A binder that lands on exposed β-strands has to deal with greasy and charged side chains lying next to one another. It must cover the aromatic and aliphatic groups while leaving the polar ones either a partner or access to water. Here the site consists of strands and an adjoining loop on a bacterial ACT domain-containing protein, and the binder is a 119-residue nanobody.

Target sequence: MLLTSSYNMYFYVFFKNNTTGMFSRILNQIERFGFKVKSIEDISAFADKDYVEIYIHVVEDIGIAKKVENKIKKIIDVIDCQFILKIK

Starting nanobody: QVQLVESGGGLVQAGGTLKLSCAASGSSFDFERKAWYRQAPGKQRELVASIRDNGSIFYADSVKGRFTISKDNAENTLYLRMNSLKPEDTAVYYCKAVEFDDGSVYLYWGQGTQVTVSS

Here is the predicted structure of the unmutated complex.
Amino acid sequence: MLLTSSYNMYFYVFFKNNTTGMFSRILNQIERFGFKVKSIEDISAFADKDYVEIYIHVVEDIGIAKKVENKIKKIIDVIDCQFILKIK
Amino acid sequence: QVQLVESGGGLVQAGGTLKLSCAASGSSFDFERKAWYRQAPGKQRELVASIRDNGSIFYADSVKGRFTISKDNAENTLYLRMNSLKPEDTAVYYCKAVEFDDGSVYLYWGQGTQVTVSS
């Protein structure tokens, strides 16, 4: 059952900052499978860029979230990724 | 208003052990993610360890095997146990928490606690 009107939906992504274009690669996976990106929050320490953690707020199409999560996890230097539902 | 207060820092000799605490006060403590960062003088703040609501834990390579992050939800407290301390671990240690509220992501930082490792 899809409860998108009752939930805020996020992808958490944690990665090593080794390669230019990591944000673009992650966002491409999310958007190509039908999610619409609403905002991105970078919660890393501002000056130290060895590790990046982001929350990507998405809307629409909750039904394939696990597939997208798994595809992002397979990107080189991605340490962790999780689809998150938070009650509004 | 959420406030994070670190404690447990101090001076210790190399090879020693310290346990840092971060107590949360204020409103609800439904934090998605909590973490320890550190900043040595003249250096950038760096991630040390993190723990997420789902139980996932991460350690930076420089501390792996020596430091242990843990939490006590009943006491609203985050811990960092630091074993086999080295002079390069000398830094101010900061607690950070991430909270979701009605579509917004909020970040909270503590004031820091000094850890100094001698010799």
């Amino acid at each position: 059952m899809l409860l998108t009107s009752s939930y805020n939906m996020y992808f958490y992504v944690f990665f090593k900052n080794n390669t230019t274009g990591m944000f673009s690669r992650i966002l491409n996976q999310i958007e190509r499978f039908g999610f619409k990106v609403k905002s991105i929050e970078d919660i890393s320490a501002f000056a130290d860029k060895d590790y990046v953690e982001i929350y990507i707020h998405v809307v629409e199409d909750i039904g394939i979230a696990k597939k997208v999560e798994n595809k992002i996890k397979k990107i080189i230097d991605v340490i962790d990724c999780q689809f998150i539902l938070k009650i509004k | 208003q959420v406030q994070l207060v670190e404690s447990g820092g101090g001076l210790v000799q190399a090879g020693g052990t310290l346990k840092l605490s971060c107590a949360a006060s204020g409103s609800s403590f439904d934090f998605e993610r909590k973490a320890w960062y550190r900043q040595a003088p003249g250096k950038q703040r760096e991630l040390v360890a993190s723990i997420r609501d789902n139980g996932s834990i991460f350690y930076a390579d420089s501390v792996k095997g020596r430091f242990t992050i843990s939490k006590d939800n009943a006491e609203n407290t985050l811990y960092l146990r630091m074993n086999s301390l080295k002079p390069e671990d000398t830094a101010v240690y900061y607690c950070k928490a991430v909270e979701f509220d009605d579509g917004s992501v909020y970040l909270y930082w503590g004031q820091g606690t000094q850890v100094t490792v001698s010799s």

Residues are numbered sequentially along each chain, with no antibody numbering scheme. Every structure and every verdict on binding here comes from computation, not experiment.

In the starting model, the nanobody's CDR1 reaches the target's Tyr55 through Glu32 and the target's Glu53 through Arg33. CDR2 faces the target's Tyr12, Phe14, Ile79, Asp80 and Gln82, while CDR3 lies across its Tyr10, Glu41, Ile43 and Tyr55. Each round makes one or more swaps in the best design so far and is judged against it.

Round 1 tries V98I/F100I/G103A/V105I, all in CDR3, and the result is a large predicted loss. In the starting design, the binder's Val98, Phe100 and Val105 all rest against the target's Tyr55, and Gly103 grazes its Tyr10. The variant cannot be placed reliably on the target, so there are no new contacts to read. Reshaping so much of one loop may spoil its fit, but no single swap can be blamed.

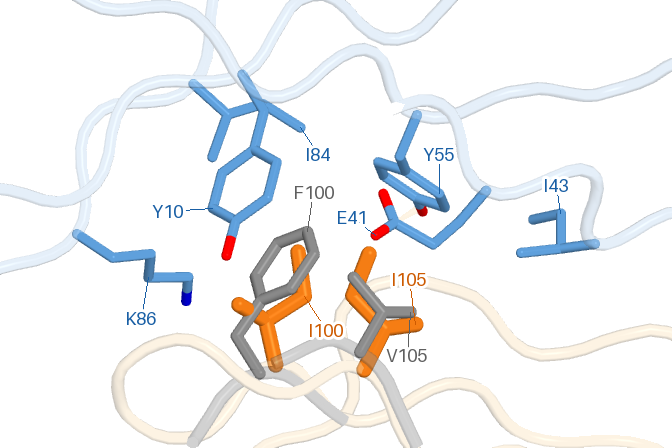
F100I and V105I near the target's Tyr10, Glu41, Tyr55 and Lys86, with old side chains in gray, new ones in orange and target residues in blue. Throughout, dashed lines are the polar contacts of just the one model drawn; the discussion ignores those that don't recur across predictions.

In round 2, the CDR2 pair S56G/F58V is computed to be unfavorable. The binder's Ser56 only brushes the target's Asp80, whereas Phe58 lies against the target's Phe14, Tyr51 and Ile79. A valine probably cannot span that hydrophobic patch, and a glycine may loosen the loop. Both ideas are inferences, since the variant has no dependable bound structure.

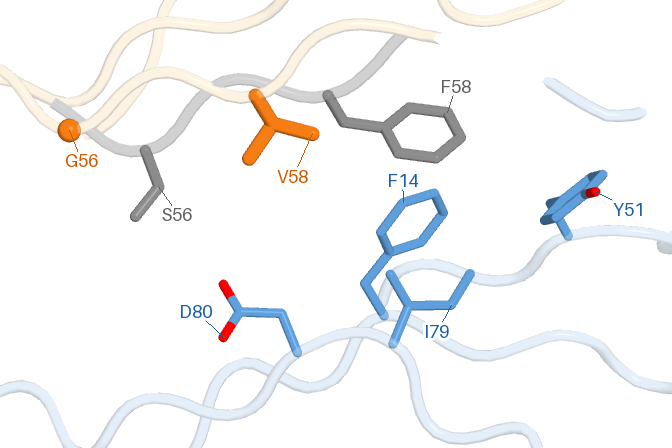
F58V and S56G with the target's Phe14, Tyr51, Ile79 and Asp80.

Round 3 makes the single swap V98Y, which comes out behind in the prediction. Like the valine, the binder's Tyr98 contacts the target's Ile43 and Tyr55, and it adds a hydrogen bond to the target's Glu53. The binder's Arg33 also gains one, to the target's Tyr12. However, the binder's Glu32 loses both its hydrogen bond and its packing with the target's Tyr55. The larger ring seems to disturb its surroundings, a reminder that new hydrogen bonds need not add up to a better interface.

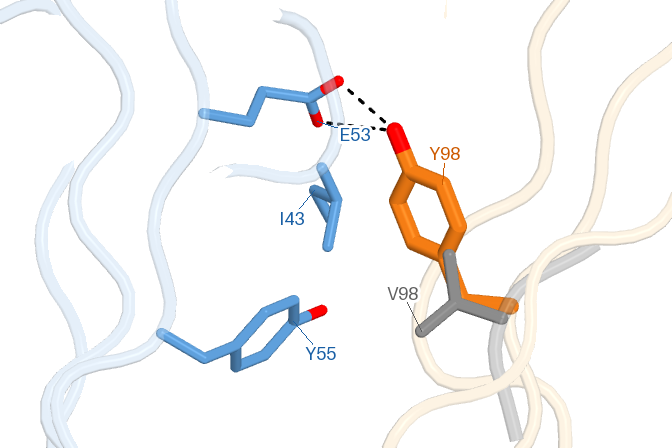
V98Y beside the target's Ile43, Glu53 and Tyr55.

With R52Q/G103M, round 4 is expected to give a much weaker binder. The binder's Arg52 forms a salt bridge with the target's Asp80, hydrogen-bonds to its Gln82 and leans on its Tyr12. Glutamine has no charge for that bridge, and methionine puts a long side chain where CDR3 had none. The modelled complex is too uncertain to show which change matters.

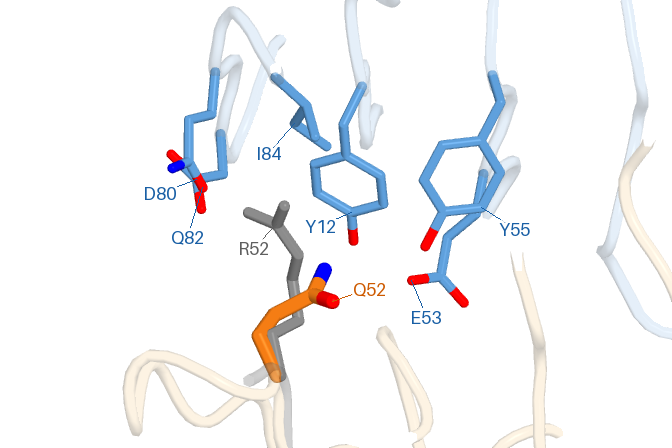
R52Q, with the variant laid onto the earlier pose, near the target's Tyr12, Asp80 and Gln82.

Round 5 combines R33Y/R52L/D53T/F100Y, and the set is predicted to be damaging. It removes the binder arginines that pair with the target's Glu53 and Asp80. It also changes the binder's Asp53, which is only marginally in contact, and adds a hydroxyl to the ring that sits among the target's Tyr10, Tyr55 and Lys86. Giving up both salt bridges together is a plausible cost, though no trustworthy pose emerges to support that reading.

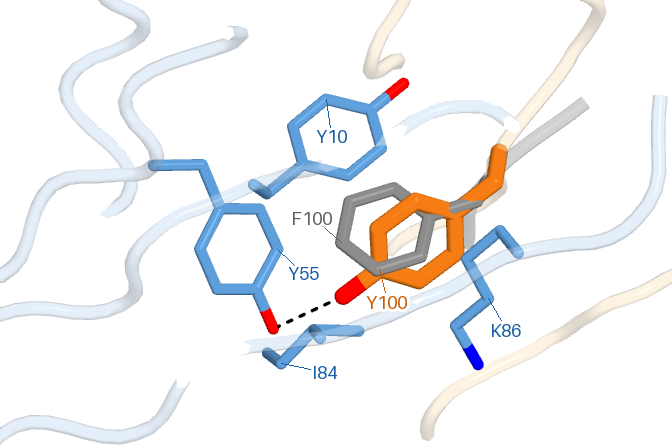
F100Y among the target's Tyr10, Tyr55, Ile84 and Lys86.

E32D/S56T/F100Y/G103L, in round 6, falls far behind in the prediction. The binder's Glu32 reaches the target's Tyr55 and Ile84, and aspartate offers the same charge with a shorter reach. The other swaps add bulk at binder positions 56, 100 and 103. The binding geometry is again unresolved, so the effects cannot be separated.

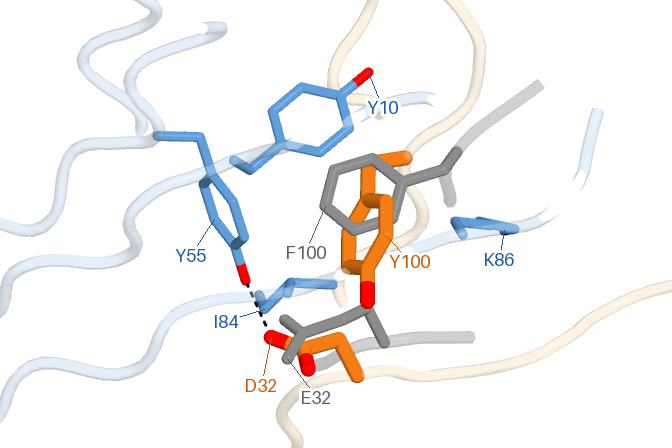
F100Y and E32D with the target's Tyr10, Tyr55, Ile84 and Lys86.

Round 7 tests N54H alone and gives a predicted loss. The binder's Asn54, in CDR2, hydrogen-bonds to the target's Gln82, while histidine makes only glancing contact with it. Both side chains can donate and accept hydrogen bonds, but the ring presumably holds its polar atoms where this partner cannot use them.

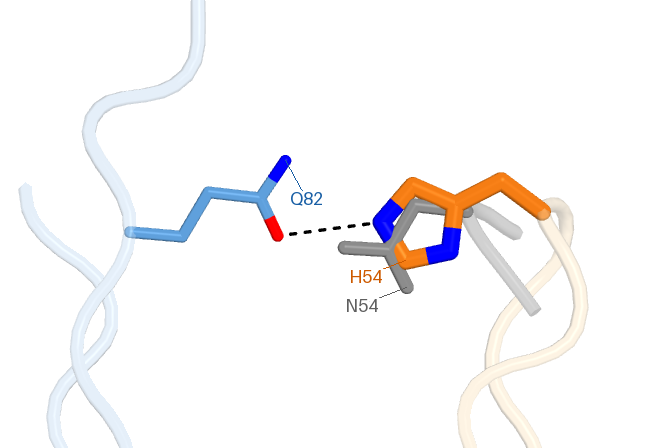
N54H next to the target's Gln82.

In round 8, G103I is computed to be strongly unfavorable. The binder's Gly103 only skims the target's Asn8, Tyr10 and His57, yet replacing it is enough to leave the complex without a credible pose. Glycine can adopt backbone angles that a β-branched residue resists, and it fits where there is little room. Either property could matter here, which would also fit the setbacks in the rounds that put alanine, methionine or leucine at this position.

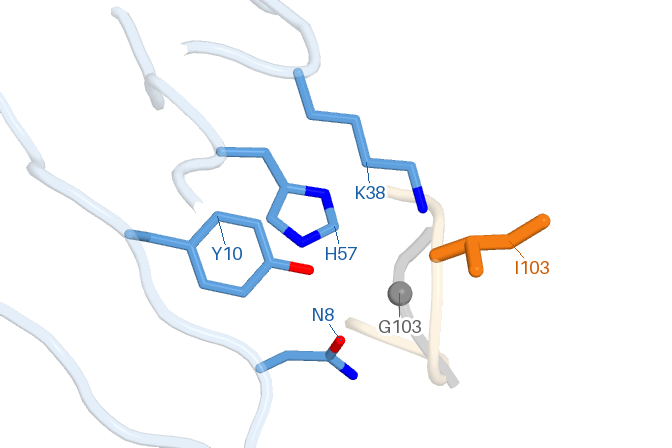
G103I near the target's Asn8, Tyr10, Lys38 and His57.

A large predicted loss follows from F58T/V98A in round 9. Both swaps shrink hydrophobic side chains: the binder's Phe58 covers the target's Phe14, Tyr51 and Ile79, and Val98 meets the target's Ile43 and Tyr55. No reliable complex is obtained, but thinner packing in two separate patches is a reasonable explanation.

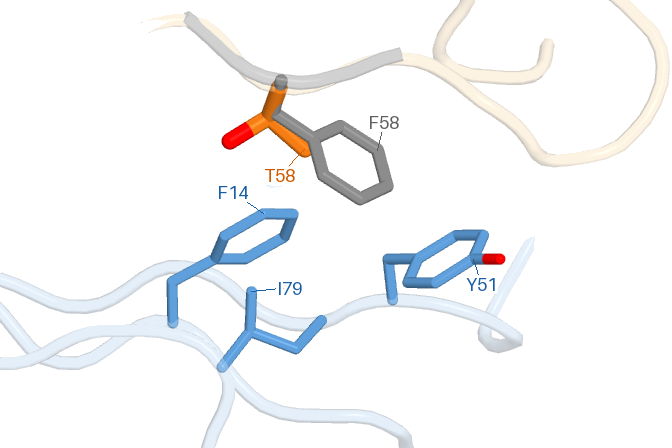
F58T, with the variant laid onto the earlier pose, facing the target's Phe14, Tyr51 and Ile79.

Round 10 brings R52K/N54T/G103E/L107D, and this variant is expected to be a weaker binder. Lysine keeps the charge that faces the target's Asp80 but changes its geometry, and threonine shortens the reach toward the target's Gln82. Aspartate puts a charge where the binder's Leu107 touches the target's Ile43, and Gly103 is replaced once more. Any of these could contribute, and the pose is too doubtful to decide among them.

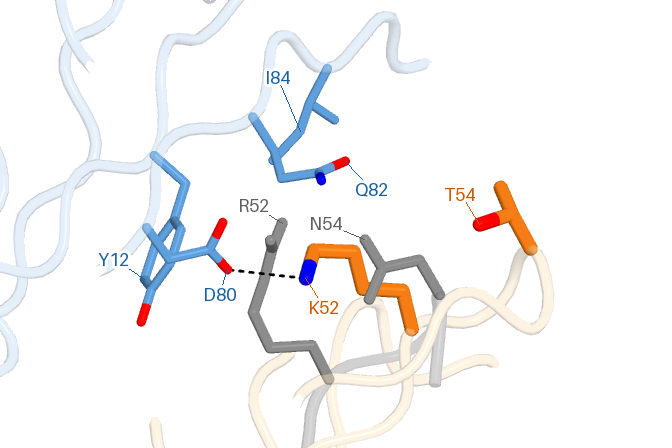
R52K and N54T with the target's Tyr12, Asp80, Gln82 and Ile84.

In round 11, R52L/D53S is predicted to be advantageous, and it becomes the best design so far. The binder's Leu52 gives up the arginine's salt bridge and instead settles against the target's Phe14, Ile79 and Asp80. Ser53 hydrogen-bonds to the target's Asp80, through backbone as well as side chain, and contacts its Gln82. In CDR1, the binder's Asp30 and Glu32 gain salt bridges to the target's Lys86, although Glu32 leaves the target's Tyr55 and the binder's Asn54 loses its bond to Gln82.

Replacing an aspartate with a small neutral donor may let CDR2 approach the acidic Asp80 without needing an arginine. The credit belongs to the pair, because R52L also appears, in different company, in the setback of round 5.

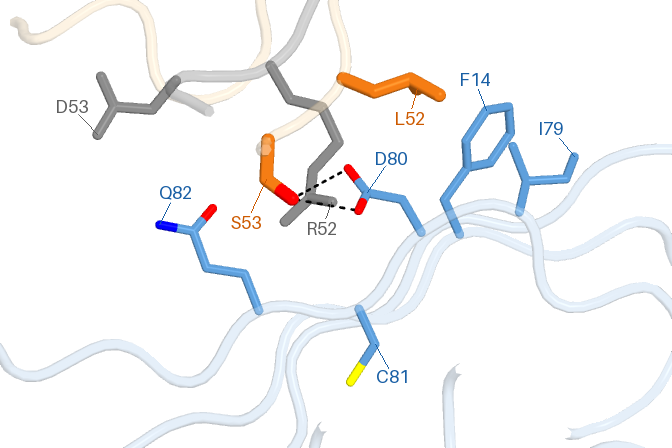
R52L and D53S, with the old binder laid onto the new pose, near the target's Phe14, Ile79, Asp80 and Gln82.

Round 12 adds D30N/K96R/G103L/S104R to this design, a set predicted to be severely damaging. The binder's Asn30 lacks the charge to pair with the target's Lys86. The binder's Lys96, which bonds to the backbone of the target's Ile43 and pairs with its Glu53, becomes bulkier. So do Ser104 and Gly103, whose backbone now hydrogen-bonds to the target's Tyr10. The variant finds no convincing placement, but round 8 makes the glycine swap a suspect.

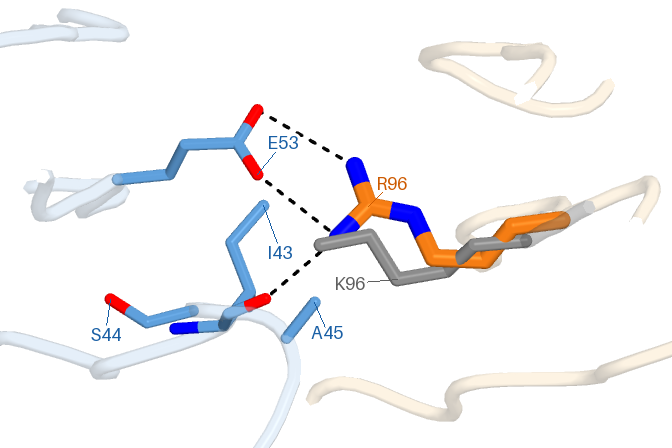
K96R beside the target's Ile43, Ser44, Ala45 and Glu53.

The prediction for round 13, E32D/R33G/F58V/L107V, is also a large loss. Every swap shortens a binder side chain that is in use: Glu32 at the target's Lys86, Arg33 at its Tyr12 and Glu53, Phe58 at its Phe14 patch, and Leu107 at its Ile43. The interface probably loses too much at once, although its new arrangement cannot be modelled with confidence.

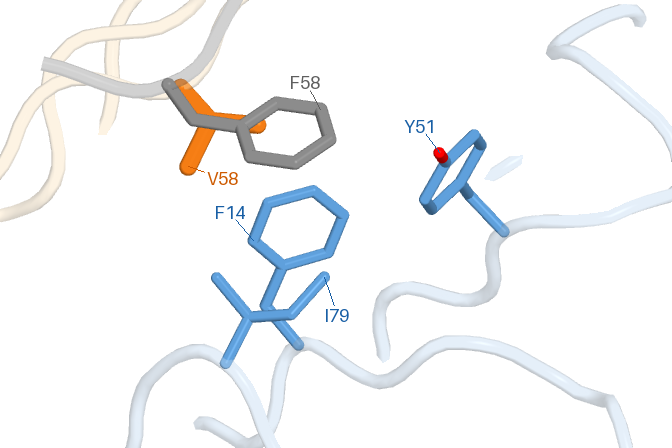
F58V, with the variant laid onto the earlier pose, opposite the target's Phe14, Tyr51 and Ile79.

Round 14 makes only S53A, which is computed to be unfavorable. The binder's Ala53 contacts the target's Tyr12 and Gln82, but the hydrogen bonds to Asp80 disappear. The binder's Leu52 also slips off the target's Ile79, and a new contact between the binder's Phe100 and the target's Ile84 does not compensate. This suggests that the serine contributes through its hydroxyl, beyond being small and uncharged.

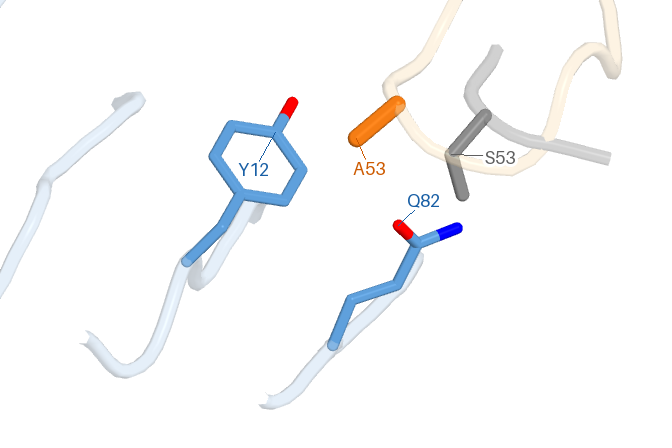
S53A, with the old binder laid onto the new pose, near the target's Tyr12 and Gln82.

V105I, in round 15, comes out ahead in the prediction and is carried forward. The binder's Ile105 meets the same target residues as the valine did, Tyr10, Glu41 and Tyr55. Elsewhere, the binder's Arg33 and Ser53 gain hydrogen bonds to the target's Gln82, and framework Leu47 reaches the target's Tyr51. The binder's Asp30 loses its salt bridge and Gly103 its backbone bond. The extra carbon may fill the space more snugly, but the contacts give no clear explanation. They also show no sign that this swap accounts for the loss in round 1.

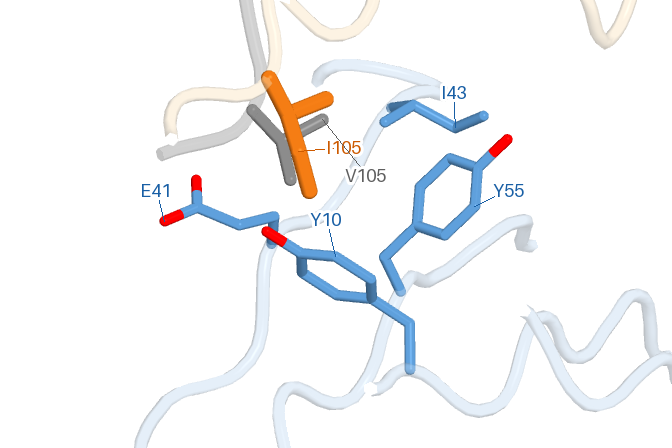
V105I among the target's Tyr10, Glu41, Ile43 and Tyr55.

Round 16 introduces F29L/F100I/D101R/L107Q, a predicted gain that gives a new best design so far. The binder's Ile100 keeps the phenylalanine's contacts with the target's Tyr10, Tyr55 and Lys86 and adds Ile84. Gln107 still rests on the target's Ile43, while binder positions 29 and 101 have no lasting target contact before or after. The binder's Asp30 regains the target's Lys86, and Leu52 meets its Tyr12. The binder's Arg33 pairs with the target's Glu53 while moving away from its Ile43 and Tyr55.

A branched aliphatic side chain may suit the space beside the target's Ile84, but none of these swaps is tested alone. F100I and V105I are both present in round 1 as well, which points toward V98I, G103A or the different context as the trouble there.

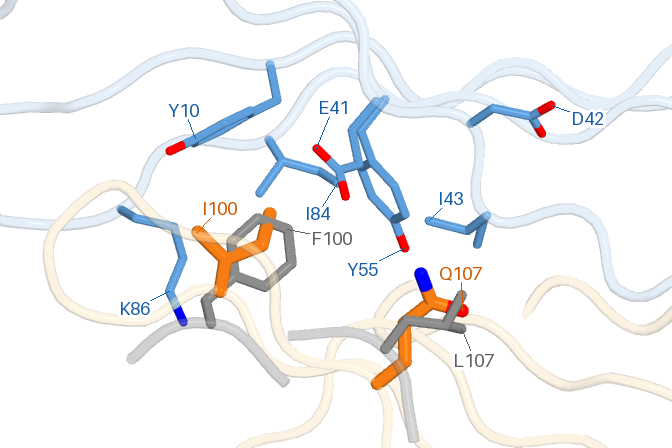
F100I and L107Q with the target's Tyr10, Ile43, Tyr55, Ile84 and Lys86.

In round 17, R33I is expected to make a weaker binder. The binder's Arg33 lies against the target's Tyr12 and forms a salt bridge with its Glu53, whereas isoleucine holds no stable contact with the target. The binder's Lys34 picks up a hydrogen bond to the target's Tyr12, and Leu52 shifts toward the target's Phe14 and Ile79. Meanwhile, the binder's Glu32 loses the target's Lys86, and Ser53 loses its bond to the target's Gln82. The position appears to need both reach and positive charge.

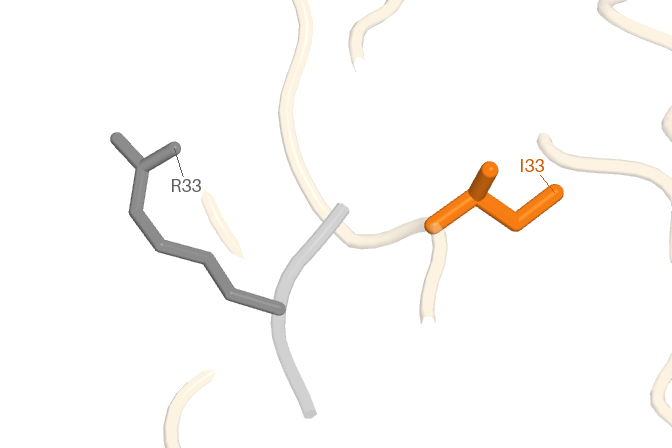
R33I, with the old binder laid onto the new pose and no target residue close enough to be drawn.

The best design overall is the one from round 16, carrying F29L/R52L/D53S/F100I/D101R/V105I/L107Q. It is predicted to be a much stronger binder than the starting nanobody, and its interface is modelled with confidence.

Final nanobody: QVQLVESGGGLVQAGGTLKLSCAASGSSLDFERKAWYRQAPGKQRELVASILSNGSIFYADSVKGRFTISKDNAENTLYLRMNSLKPEDTAVYYCKAVEIRDGSIYQYWGQGTQVTVSS

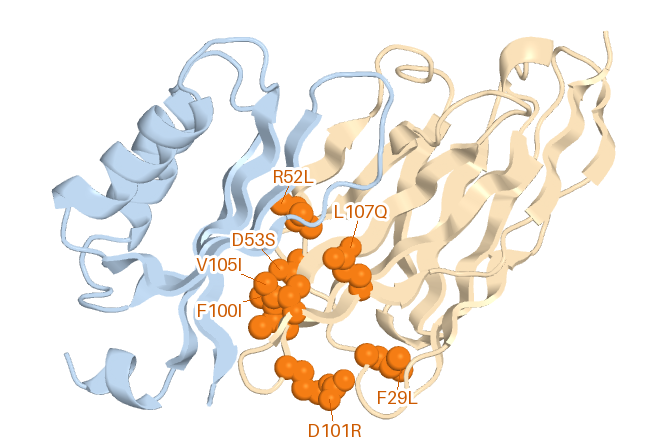
The whole final complex, with the target in pale blue, the binder in pale orange and the side chains that differ from the start as orange spheres.

For this target, the predictions favor compact hydrophobic packing supported by well-placed polar groups. Around the target's Tyr55, Tyr10 and Ile84, they favor the binder's Val98, Ile100 and Ile105, with glycine kept at 103. The target's Phe14 and Ile79 are covered by the binder's Phe58, with framework Leu47 also meeting Phe14. Near the target's Tyr12, Asp80 and Gln82, the preferred CDR2 combines Leu52 with a hydrogen-bonding Ser53 and retains Asn54. The binder's Arg33 answers the target's Glu53, Asp30 and Glu32 answer its Lys86, and Lys96 bonds to the backbone of its Ile43.

Single swaps argue against tyrosine at binder position 98, isoleucine at 33 or 103, alanine at 53 and histidine at 54. More tentatively, since the evidence comes from combined swaps, the predictions also favor keeping the large aromatic ring at 58 and leaving position 103 without any side chain.